Designing an antibody Fv against a clostridial Se/S carrier-like protein

How can one binding surface accommodate oily side chains, histidines and charges of both signs? That is the problem posed by this site on a putative Se/S carrier protein-like domain-containing protein from Clostridia, where a helix carrying nonpolar residues and an arginine lies beside polar and acidic loops. All structures and binding effects described here are computed, and none is measured.

Target sequence: MNDYIATFHTHLAAIMAHRALSALNVSARMMPVPRALSSSCGTCVRYSADDANTKAMGEDCESVFIVHPGKKEEYELIYSQE

Starting Fv: VH: QVQLQESGPGLVKPSETLSLTCTVSGFSVTNMTIHWVRQAPGKGLEWLGVIEGNGIKFYNTPFTSRLTISVDTSKNQFSLKLSSVTAADTAVYYCARDTGSGPQHWGQGTLVTVSS VL: EIVLTQSPDFQSVTPKEKVTITCRASQSVGTDLHWYQQKPDQSPKLLIKHATTLVSGIPSRFSGSGSGTDFTLTINSLEAEDAATYYCQQLYSTIVTFGQGTKLEIK

In silico complex, binder last:
Amino acid sequence: MNDYIATFHTHLAAIMAHRALSALNVSARMMPVPRALSSSCGTCVRYSADDANTKAMGEDCESVFIVHPGKKEEYELIYSQE
Amino acid sequence: QVQLQESGPGLVKPSETLSLTCTVSGFSVTNMTIHWVRQAPGKGLEWLGVIEGNGIKFYNTPFTSRLTISVDTSKNQFSLKLSSVTAADTAVYYCARDTGSGPQHWGQGTLVTVSS
Amino acid sequence: EIVLTQSPDFQSVTPKEKVTITCRASQSVGTDLHWYQQKPDQSPKLLIKHATTLVSGIPSRFSGSGSGTDFTLTINSLEAEDAATYYCQQLYSTIVTFGQGTKLEIK
């Protein structure tokens, strides 16, 4: 079970991804993008799952990070769409 | 290269159902995001709805009772049905792929005329 | 519903002039505001994404600015081929909207 943050280019894309994760019964919430991360829009989806579920969120996803609370490198990039 | 091609009947009688397909080649529709947009002759762009290959979708409010958008992954197609059409539904209909930053790759469009 | 209001509806312009088109949103859309160009009998073409980002292959004379509710598309030195209708679009809401359009023609 890992904590993830997914970022998106648009607010609509974040809403669609949140809806997709909810349909998989993944615990997910929309929240402001943390200051340490750059994103095209100010909203991200934070979720807890056994894997990143990048295919379920479709190609609208910009980046996905694993969250390591309290670590020096708190956010580990694991997926980025070019 | 991803290509989108709309196809439909050209002419539809009032009160009938307008049916369109958007055929995708060069990429799987699974988790692809498509917008449907129409434009009446001489008028502006009107957004109809959005659908992703996983079936997540949203409709423009005036169309929620008449519009169905869907995806068929086995045929690599998106579809649109608009029921109870009138002359006001005469338009060029577009499908457009959204790669995360809005509709960027548009089909050529298909004209549908509603006439008795 | 987020209404996008463009100004002007129509403008007749001379080549090499600077042209400014505005788009005002009825509520904040952050930077989820995009600009399209449409020439007669053609599909729309994306010019500017995220209010300010020029799409690859679009001439540098096009630029965008703004955030929140007030946005501007600028053509710094108009070319004859820029005669077209321009639309703004927001992707903030689950109900996507376009502005009513701004038609530019060459005088």
């Amino acid at each position: 079970m890992n904590d993830y943050i997914a970022t998106f280019h648009t607010h609509l894309a974040a809403i669609m991804a949140h809806r997709a994760l909810s349909a998989l019964n993944v615990s997910a919430r929309m929240m402001p993008v943390p200051r340490a991360l750059s994103s095209s829009c100010g909203t991200c989806v934070r979720y807890s799952a056994d894997d990143a579920n990048t295919k379920a969120m479709g190609e609208d996803c910009e980046s996905v990070f694993i969250v390591h609370p309290g670590k020096k490198e708190e956010y580990e990039l694991i997926y980025s769409q070019e | 290269q991803v290509q989108l091609q709309e196809s439909g009947p050209g002419l539809v009688k009032p009160s009938e159902t307008l049916s369109l397909t958007c055929t995708v080649s060069g990429f799987s529709v699974t988790n692809m995001t498509i917008h449907w947009v129409r434009q009446a002759p001489g008028k502006g762009l009107e957004w109809l709805g959005v659908i992703e290959g996983n079936g997540i979708k949203f409709y423009n409010t005036p169309f929620t009772s008449r519009l169905t958008i869907s995806v068929d992954t086995s045929k690599n197609q998106f579809s649109l049905k608009l029921s109870s059409v009138t002359a006001a539904d005469t338009a060029v209909y577009y499908c457009a792929r959204d790669t995360g930053s809005g509709p960027q790759h548009w089909g050529q469009g298909t004209l549908v005329t509603v006439s008795s | 519903e987020i209404v996008l209001t463009q100004s002007p509806d129509f403008q007749s312009v001379t080549p090499k002039e600077k042209v400014t088109i505005t788009c005002r949103a009825s509520q904040s859309v952050g930077t989820d505001l995009h600009w399209y160009q449409q020439k007669p009998d053609q599909s729309p073409k994306l010019l500017i994404k995220h209010a300010t980002t020029l799409v690859s292959g679009i001439p540098s004379r096009f630029s965008g600015s703004g955030s929140g509710t007030d946005f501007t598309l600028t053509i710094n030195s108009l070319e004859a081929e820029d005669a077209a209708t321009y639309y703004c679009q927001q992707l903030y809401s689950t109900i996507v909207t376009f502005g009513q359009g701004t038609k530019l023609e060459i005088k």

Numbering is sequential along each chain. Binder residues are labeled VH or VL, and unlabeled residues belong to the target. In the starting design, our initial lead, CDR-H2 lies against the helix at Ile15, Met16, Arg19 and Ala20. CDR-H1 and CDR-H3 face Glu59 and Asp60, while the VL loops meet His9 through Leu12.

1. VH Met32Asn, VH Gly100Ile and VL Tyr92Ile, placed together in the current lead, seem highly unfavorable to predicted binding. Originally, VH Met32 grazes Glu59, and VH Gly100 grazes His9, Thr10 and Asp60. VL Tyr92 rests against His11 and hydrogen-bonds to it through its own backbone. The variant cannot be placed reliably on the target, and no single substitution can be blamed.

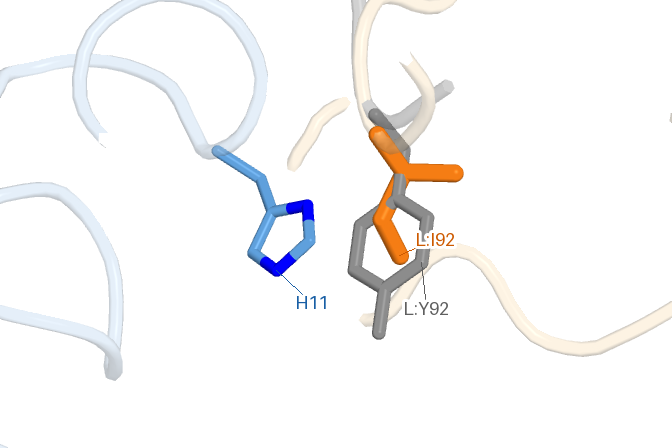
VL Tyr92Ile near His11, overlaid on the lead's pose, with the old side chain gray, the new one orange and target residues blue. Only one of the repeated predictions is pictured each time, with dashes for its possible hydrogen bonds; some don't hold up in repeat predictions, and the text doesn't count them.

2. VH Glu52Leu, compared with the current lead, is predicted to bind far worse. This CDR-H2 glutamate sits near the like-charged Asp60, so removing it might look helpful, yet the leucine design has no dependable binding geometry. Removing the charge is apparently not sufficient here.

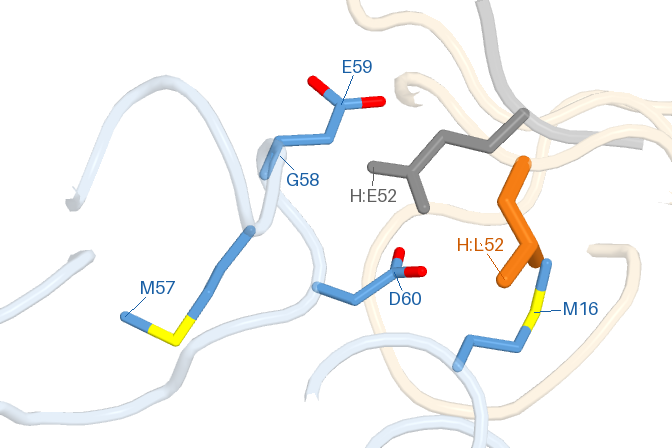
VH Glu52Leu overlaid on the lead's pose, with Met16 and Met57 through Asp60.

3. In the presence of VH Thr33Val, computed binding appears greatly diminished. The CDR-H1 threonine hydrogen-bonds to Asp60, whereas valine has a similar shape but no hydroxyl. Losing that bond is a plausible cause, although the variant's placement is too uncertain to confirm it.

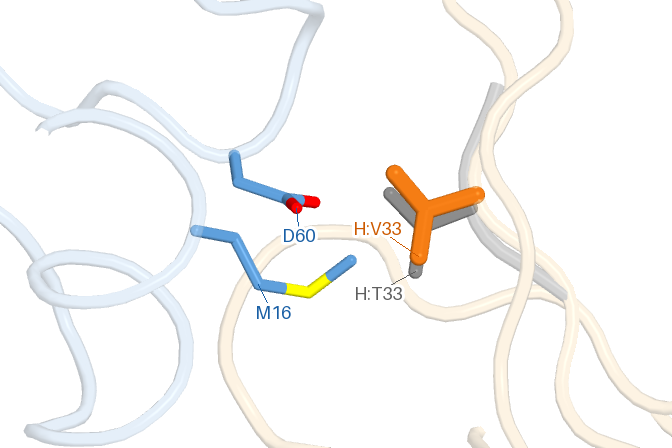
VH Thr33Val overlaid on the lead's pose, with Met16 and Asp60.

4. The design bearing VH Thr99Val is expected to hold the target far less well than the current lead. This CDR-H3 threonine only brushes Glu59 and Asp60, and the valine design settles into no clear pose. Such light contacts do not explain so large a loss.

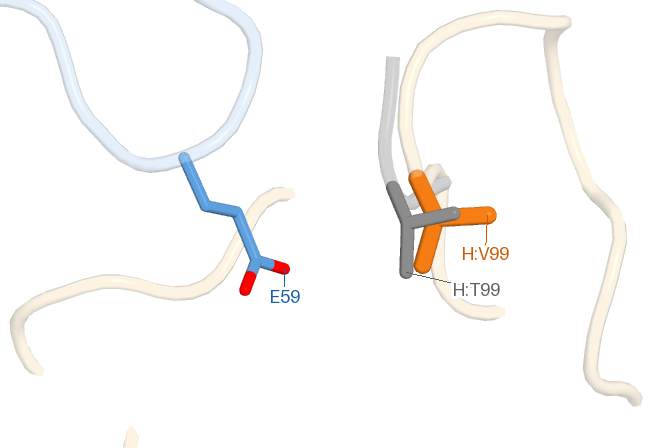
VH Thr99Val overlaid on the lead's pose, beside Glu59.

5. When VL Tyr92His is modeled, the complex is strongly destabilized. The CDR-L3 tyrosine lies against His11, and no trustworthy arrangement emerges for its replacement. A smaller, more polar ring may be a poor substitute for that packing surface.

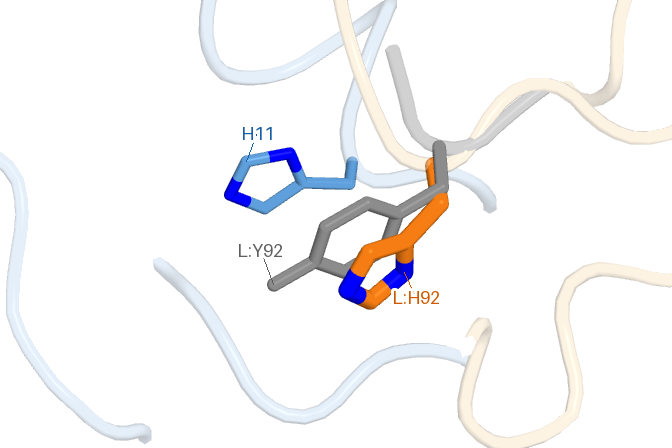
VL Tyr92His overlaid on the lead's pose, beside His11.

6. It seems that VH Val50Ser is very unfavorable to predicted binding. The valine presses against Met16 on the target helix, while the serine design's contacts cannot be assigned. Methionine's oily side chain probably needs more nonpolar surface than serine offers.

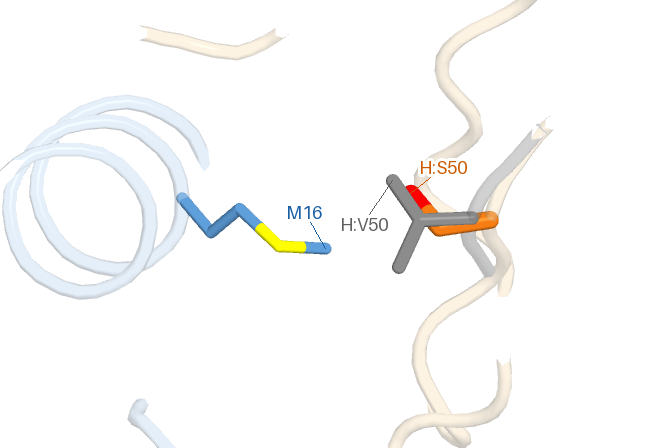
VH Val50Ser overlaid on the lead's pose, beside Met16.

7. VH Thr33Val, VH Lys57Thr and VH Ser101Arg, set against the current lead, give a far worse prediction. In the lead, VH Thr33 bonds to Asp60, VH Lys57 makes no lasting contact, and VH Ser101 skims His9 and Thr10. No reliable complex results. VH Thr33Val is damaging alone, so we learn little about its companions.

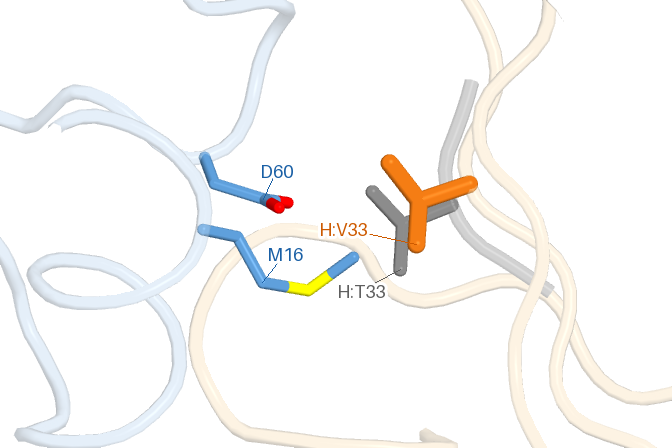
VH Thr33Val from this combination, overlaid on the lead's pose with Met16 and Asp60.

8. With VH Ser101Ala, VL Gly30Glu and VL Thr94Glu present, modeled binding appears enhanced, and this design becomes the current lead. VL position 94 trades packing against Ile15 for a salt bridge to Arg19, a natural partner for glutamate. VL Glu30 just reaches Gly42, and VH Ala101 lightly touches Thr10. Around Asp60, a backbone hydrogen bond from VH Gly100 appears, while the bond from VH Thr33 and the close approach of VH Glu52 disappear. The salt bridge is an attractive explanation, but no design isolates it.

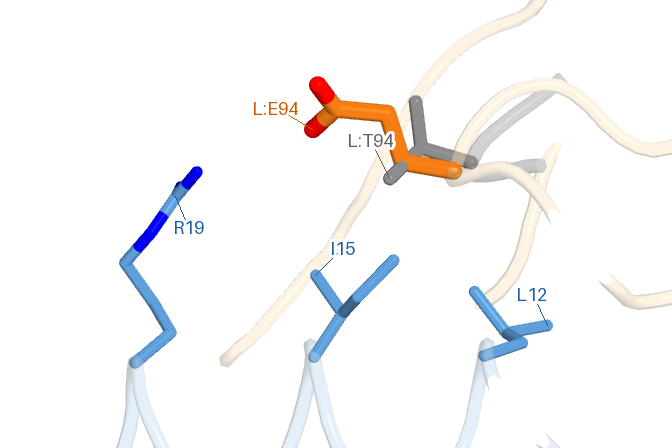
VL Thr94Glu with Leu12, Ile15 and Arg19.

9. The design bearing VH Glu52Met is predicted to grip the target better than the current lead, and replaces it. Both side chains pack against Met16, but methionine does so without bringing a charge to that nonpolar surface. VL Glu94 also gains contact with Ile15. Since leucine fares badly here in design 2, methionine's flexible, unbranched shape may matter, although the surrounding sequence has also changed.

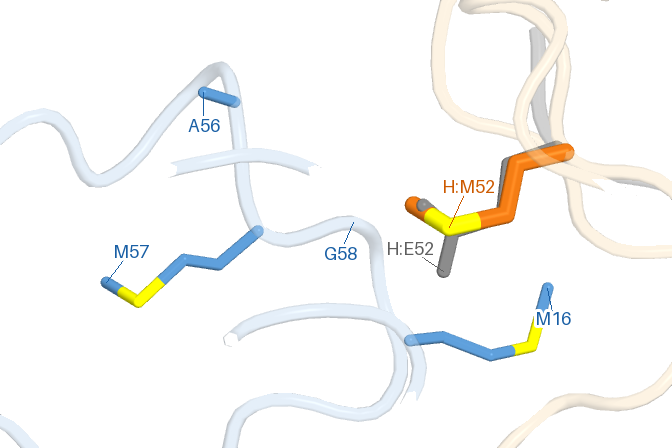
VH Glu52Met with Met16, Ala56, Met57 and Gly58.

10. When VH Gly100Met is modeled, the complex is stabilized, and the substitution is carried forward. Glycine makes only glancing contact with His9, Thr10 and Asp60. Methionine lies against His9 and forms a backbone hydrogen bond to Asp60, while VL His50 gives up its own packing against His9. The long side chain probably fills space that glycine leaves open.

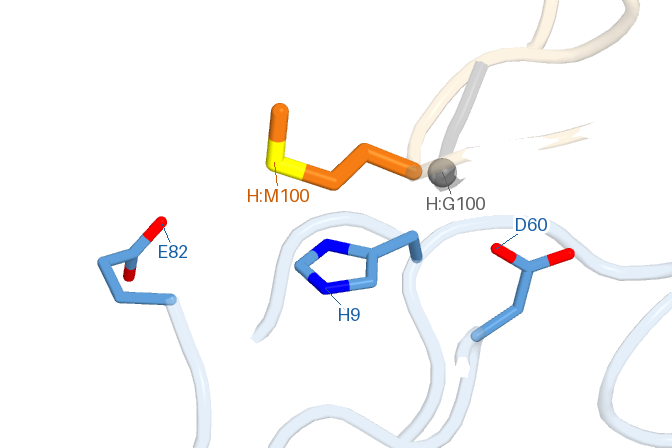
VH Gly100Met with His9, Asp60 and Glu82.

11. VH Ile51Thr, placed in the current lead, seems strongly unfavorable to computed binding. Isoleucine scarcely reaches Met16, and threonine has no persistent target contact. That small difference does not explain the result. One possibility is that isoleucine supports CDR-H2 from within, positioning its neighbors against the helix.

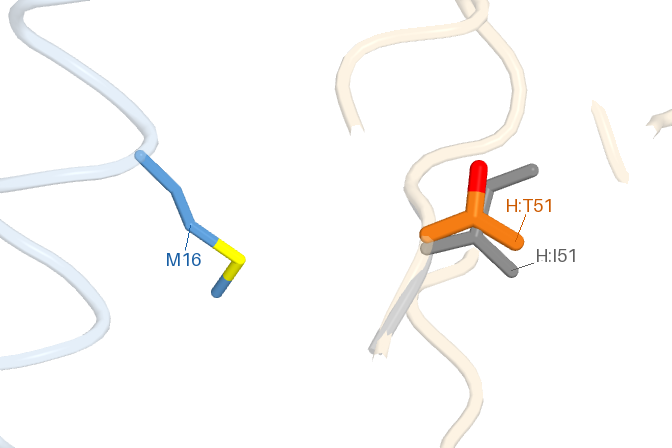
VH Ile51Thr near Met16.

12. For VL Tyr92Leu versus the current lead, the prediction is far worse binding. Tyrosine provides packing and a backbone hydrogen bond at His11, while the leucine design finds no convincing placement. Together with design 5, this suggests that neither a small ring nor aliphatic bulk replaces tyrosine's broad aromatic side chain.

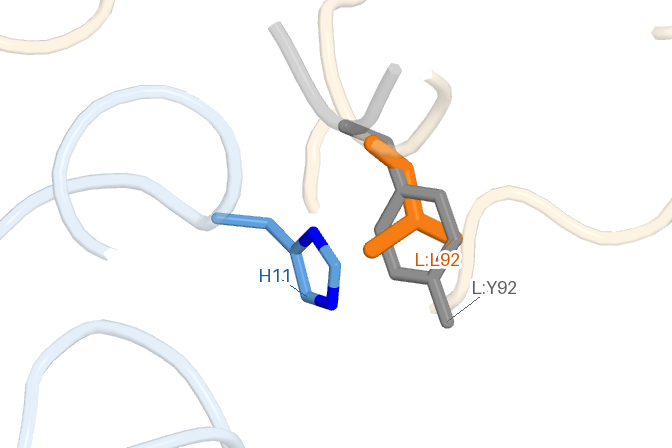
VL Tyr92Leu overlaid on the lead's pose, beside His11.

13. In the presence of VH Asp98Leu, predicted binding appears enhanced, giving a new lead. The aspartate sits close to Asp60, whereas leucine has no steady contact with the target. VH Arg97 and VH Thr99 now pack against Glu59, and the VH Thr33 backbone hydrogen-bonds to it. Packing is lost between VH Met100 and His9 and between VL Leu91 and Leu12. The gain likely comes from relieving repulsion, which may let neighboring residues settle against the acidic loop.

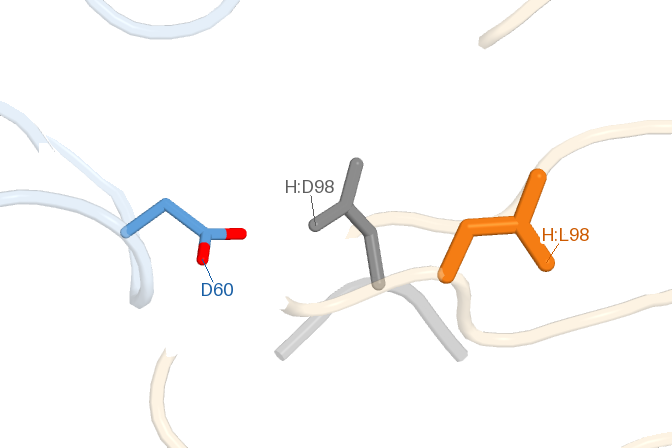
VH Asp98Leu near Asp60.

14. The design bearing VH Met100Lys, VH Ala101Leu and VL Tyr92Asn is expected to bind less well than the current lead, which stays. Both VH positions keep their backbone bonds to Asp60, but lysine loses methionine's packing against Thr10, and leucine meets Gln81 and Glu82 instead of His9. VL Asn92 still touches His11 but lacks the backbone bond, and VL Leu91 regains Leu12. Losing the tyrosine is a reasonable suspect, given designs 5 and 12, but the effects cannot be separated.

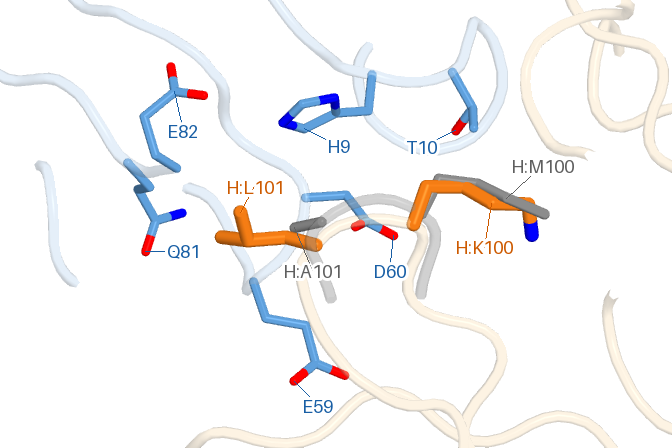
VH Ala101Leu and VH Met100Lys with His9, Thr10, Glu59, Asp60, Gln81 and Glu82.

15. When VH Thr99His is modeled, the complex is essentially unaffected, and the current lead is retained. Histidine keeps threonine's packing against Glu59 but loses its hydrogen bond to Asp60, and VH Ala101 no longer rests on His9. Those contacts seem dispensable here, so the loss with valine in design 4 may reflect its nonpolar character or the earlier background.

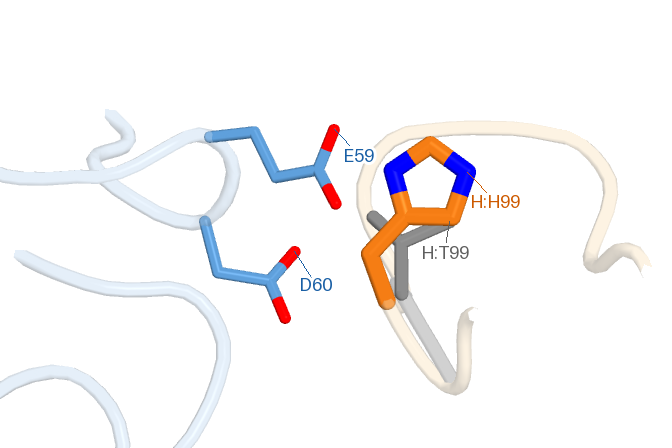
VH Thr99His with Glu59 and Asp60.

The best design overall is design 13, which carries VH Glu52Met, Asp98Leu, Gly100Met and Ser101Ala, together with VL Gly30Glu and Thr94Glu. It is predicted to bind far better than the start, with a confidently modeled interface.

Final Fv: VH: QVQLQESGPGLVKPSETLSLTCTVSGFSVTNMTIHWVRQAPGKGLEWLGVIMGNGIKFYNTPFTSRLTISVDTSKNQFSLKLSSVTAADTAVYYCARLTMAGPQHWGQGTLVTVSS VL: EIVLTQSPDFQSVTPKEKVTITCRASQSVETDLHWYQQKPDQSPKLLIKHATTLVSGIPSRFSGSGSGTDFTLTINSLEAEDAATYYCQQLYSEIVTFGQGTKLEIK

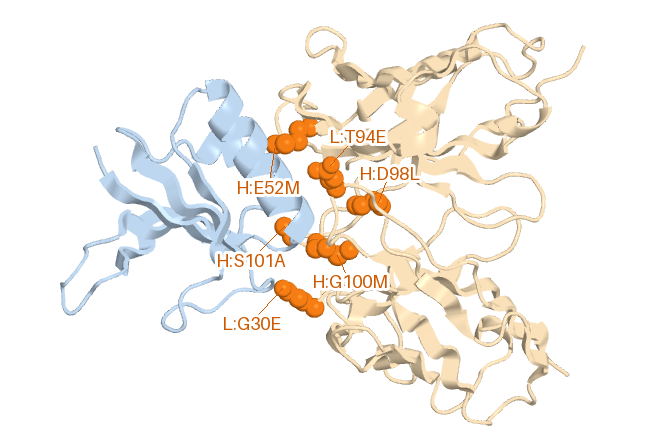
The whole final complex, with the target pale blue, the binder pale orange and side chains that differ from the start as orange spheres.

Along the target helix, the predictions favor nonpolar cover: VH Val50 and VH Met52 on Met16, VH Ile56 on Arg19 and Ala20, and VH Phe58 across Leu12, Ile15, Met16 and Arg19. From His9 to Leu12, they favor keeping aromatic VL Tyr92, alongside hydrogen bonds to the target backbone from VL Asp32, VL His50 and VL Leu91. Glutamates fit at VL positions 30 and 94, though their individual value is untested. In the final model, the former bonds to the Gly42 backbone and the latter lies against Ile15 without its earlier salt bridge.

At Glu59 and Asp60, the predictions favor a CDR-H3 free of negative charge. VH Arg97 pairs with Glu59, position 98 is neutral, and position 99 is polar. VH Met100 and VH Ala101 offer their backbones to Asp60 while packing against Thr10 and His9. The changes to avoid are restoring the acid at VH 98, putting small polar residues at VH 50 or 51, and replacing VL Tyr92. In the starting background at least, valine at VH 33 or 99 and leucine at VH 52 are also strongly disfavored, so added hydrophobicity has to suit its position.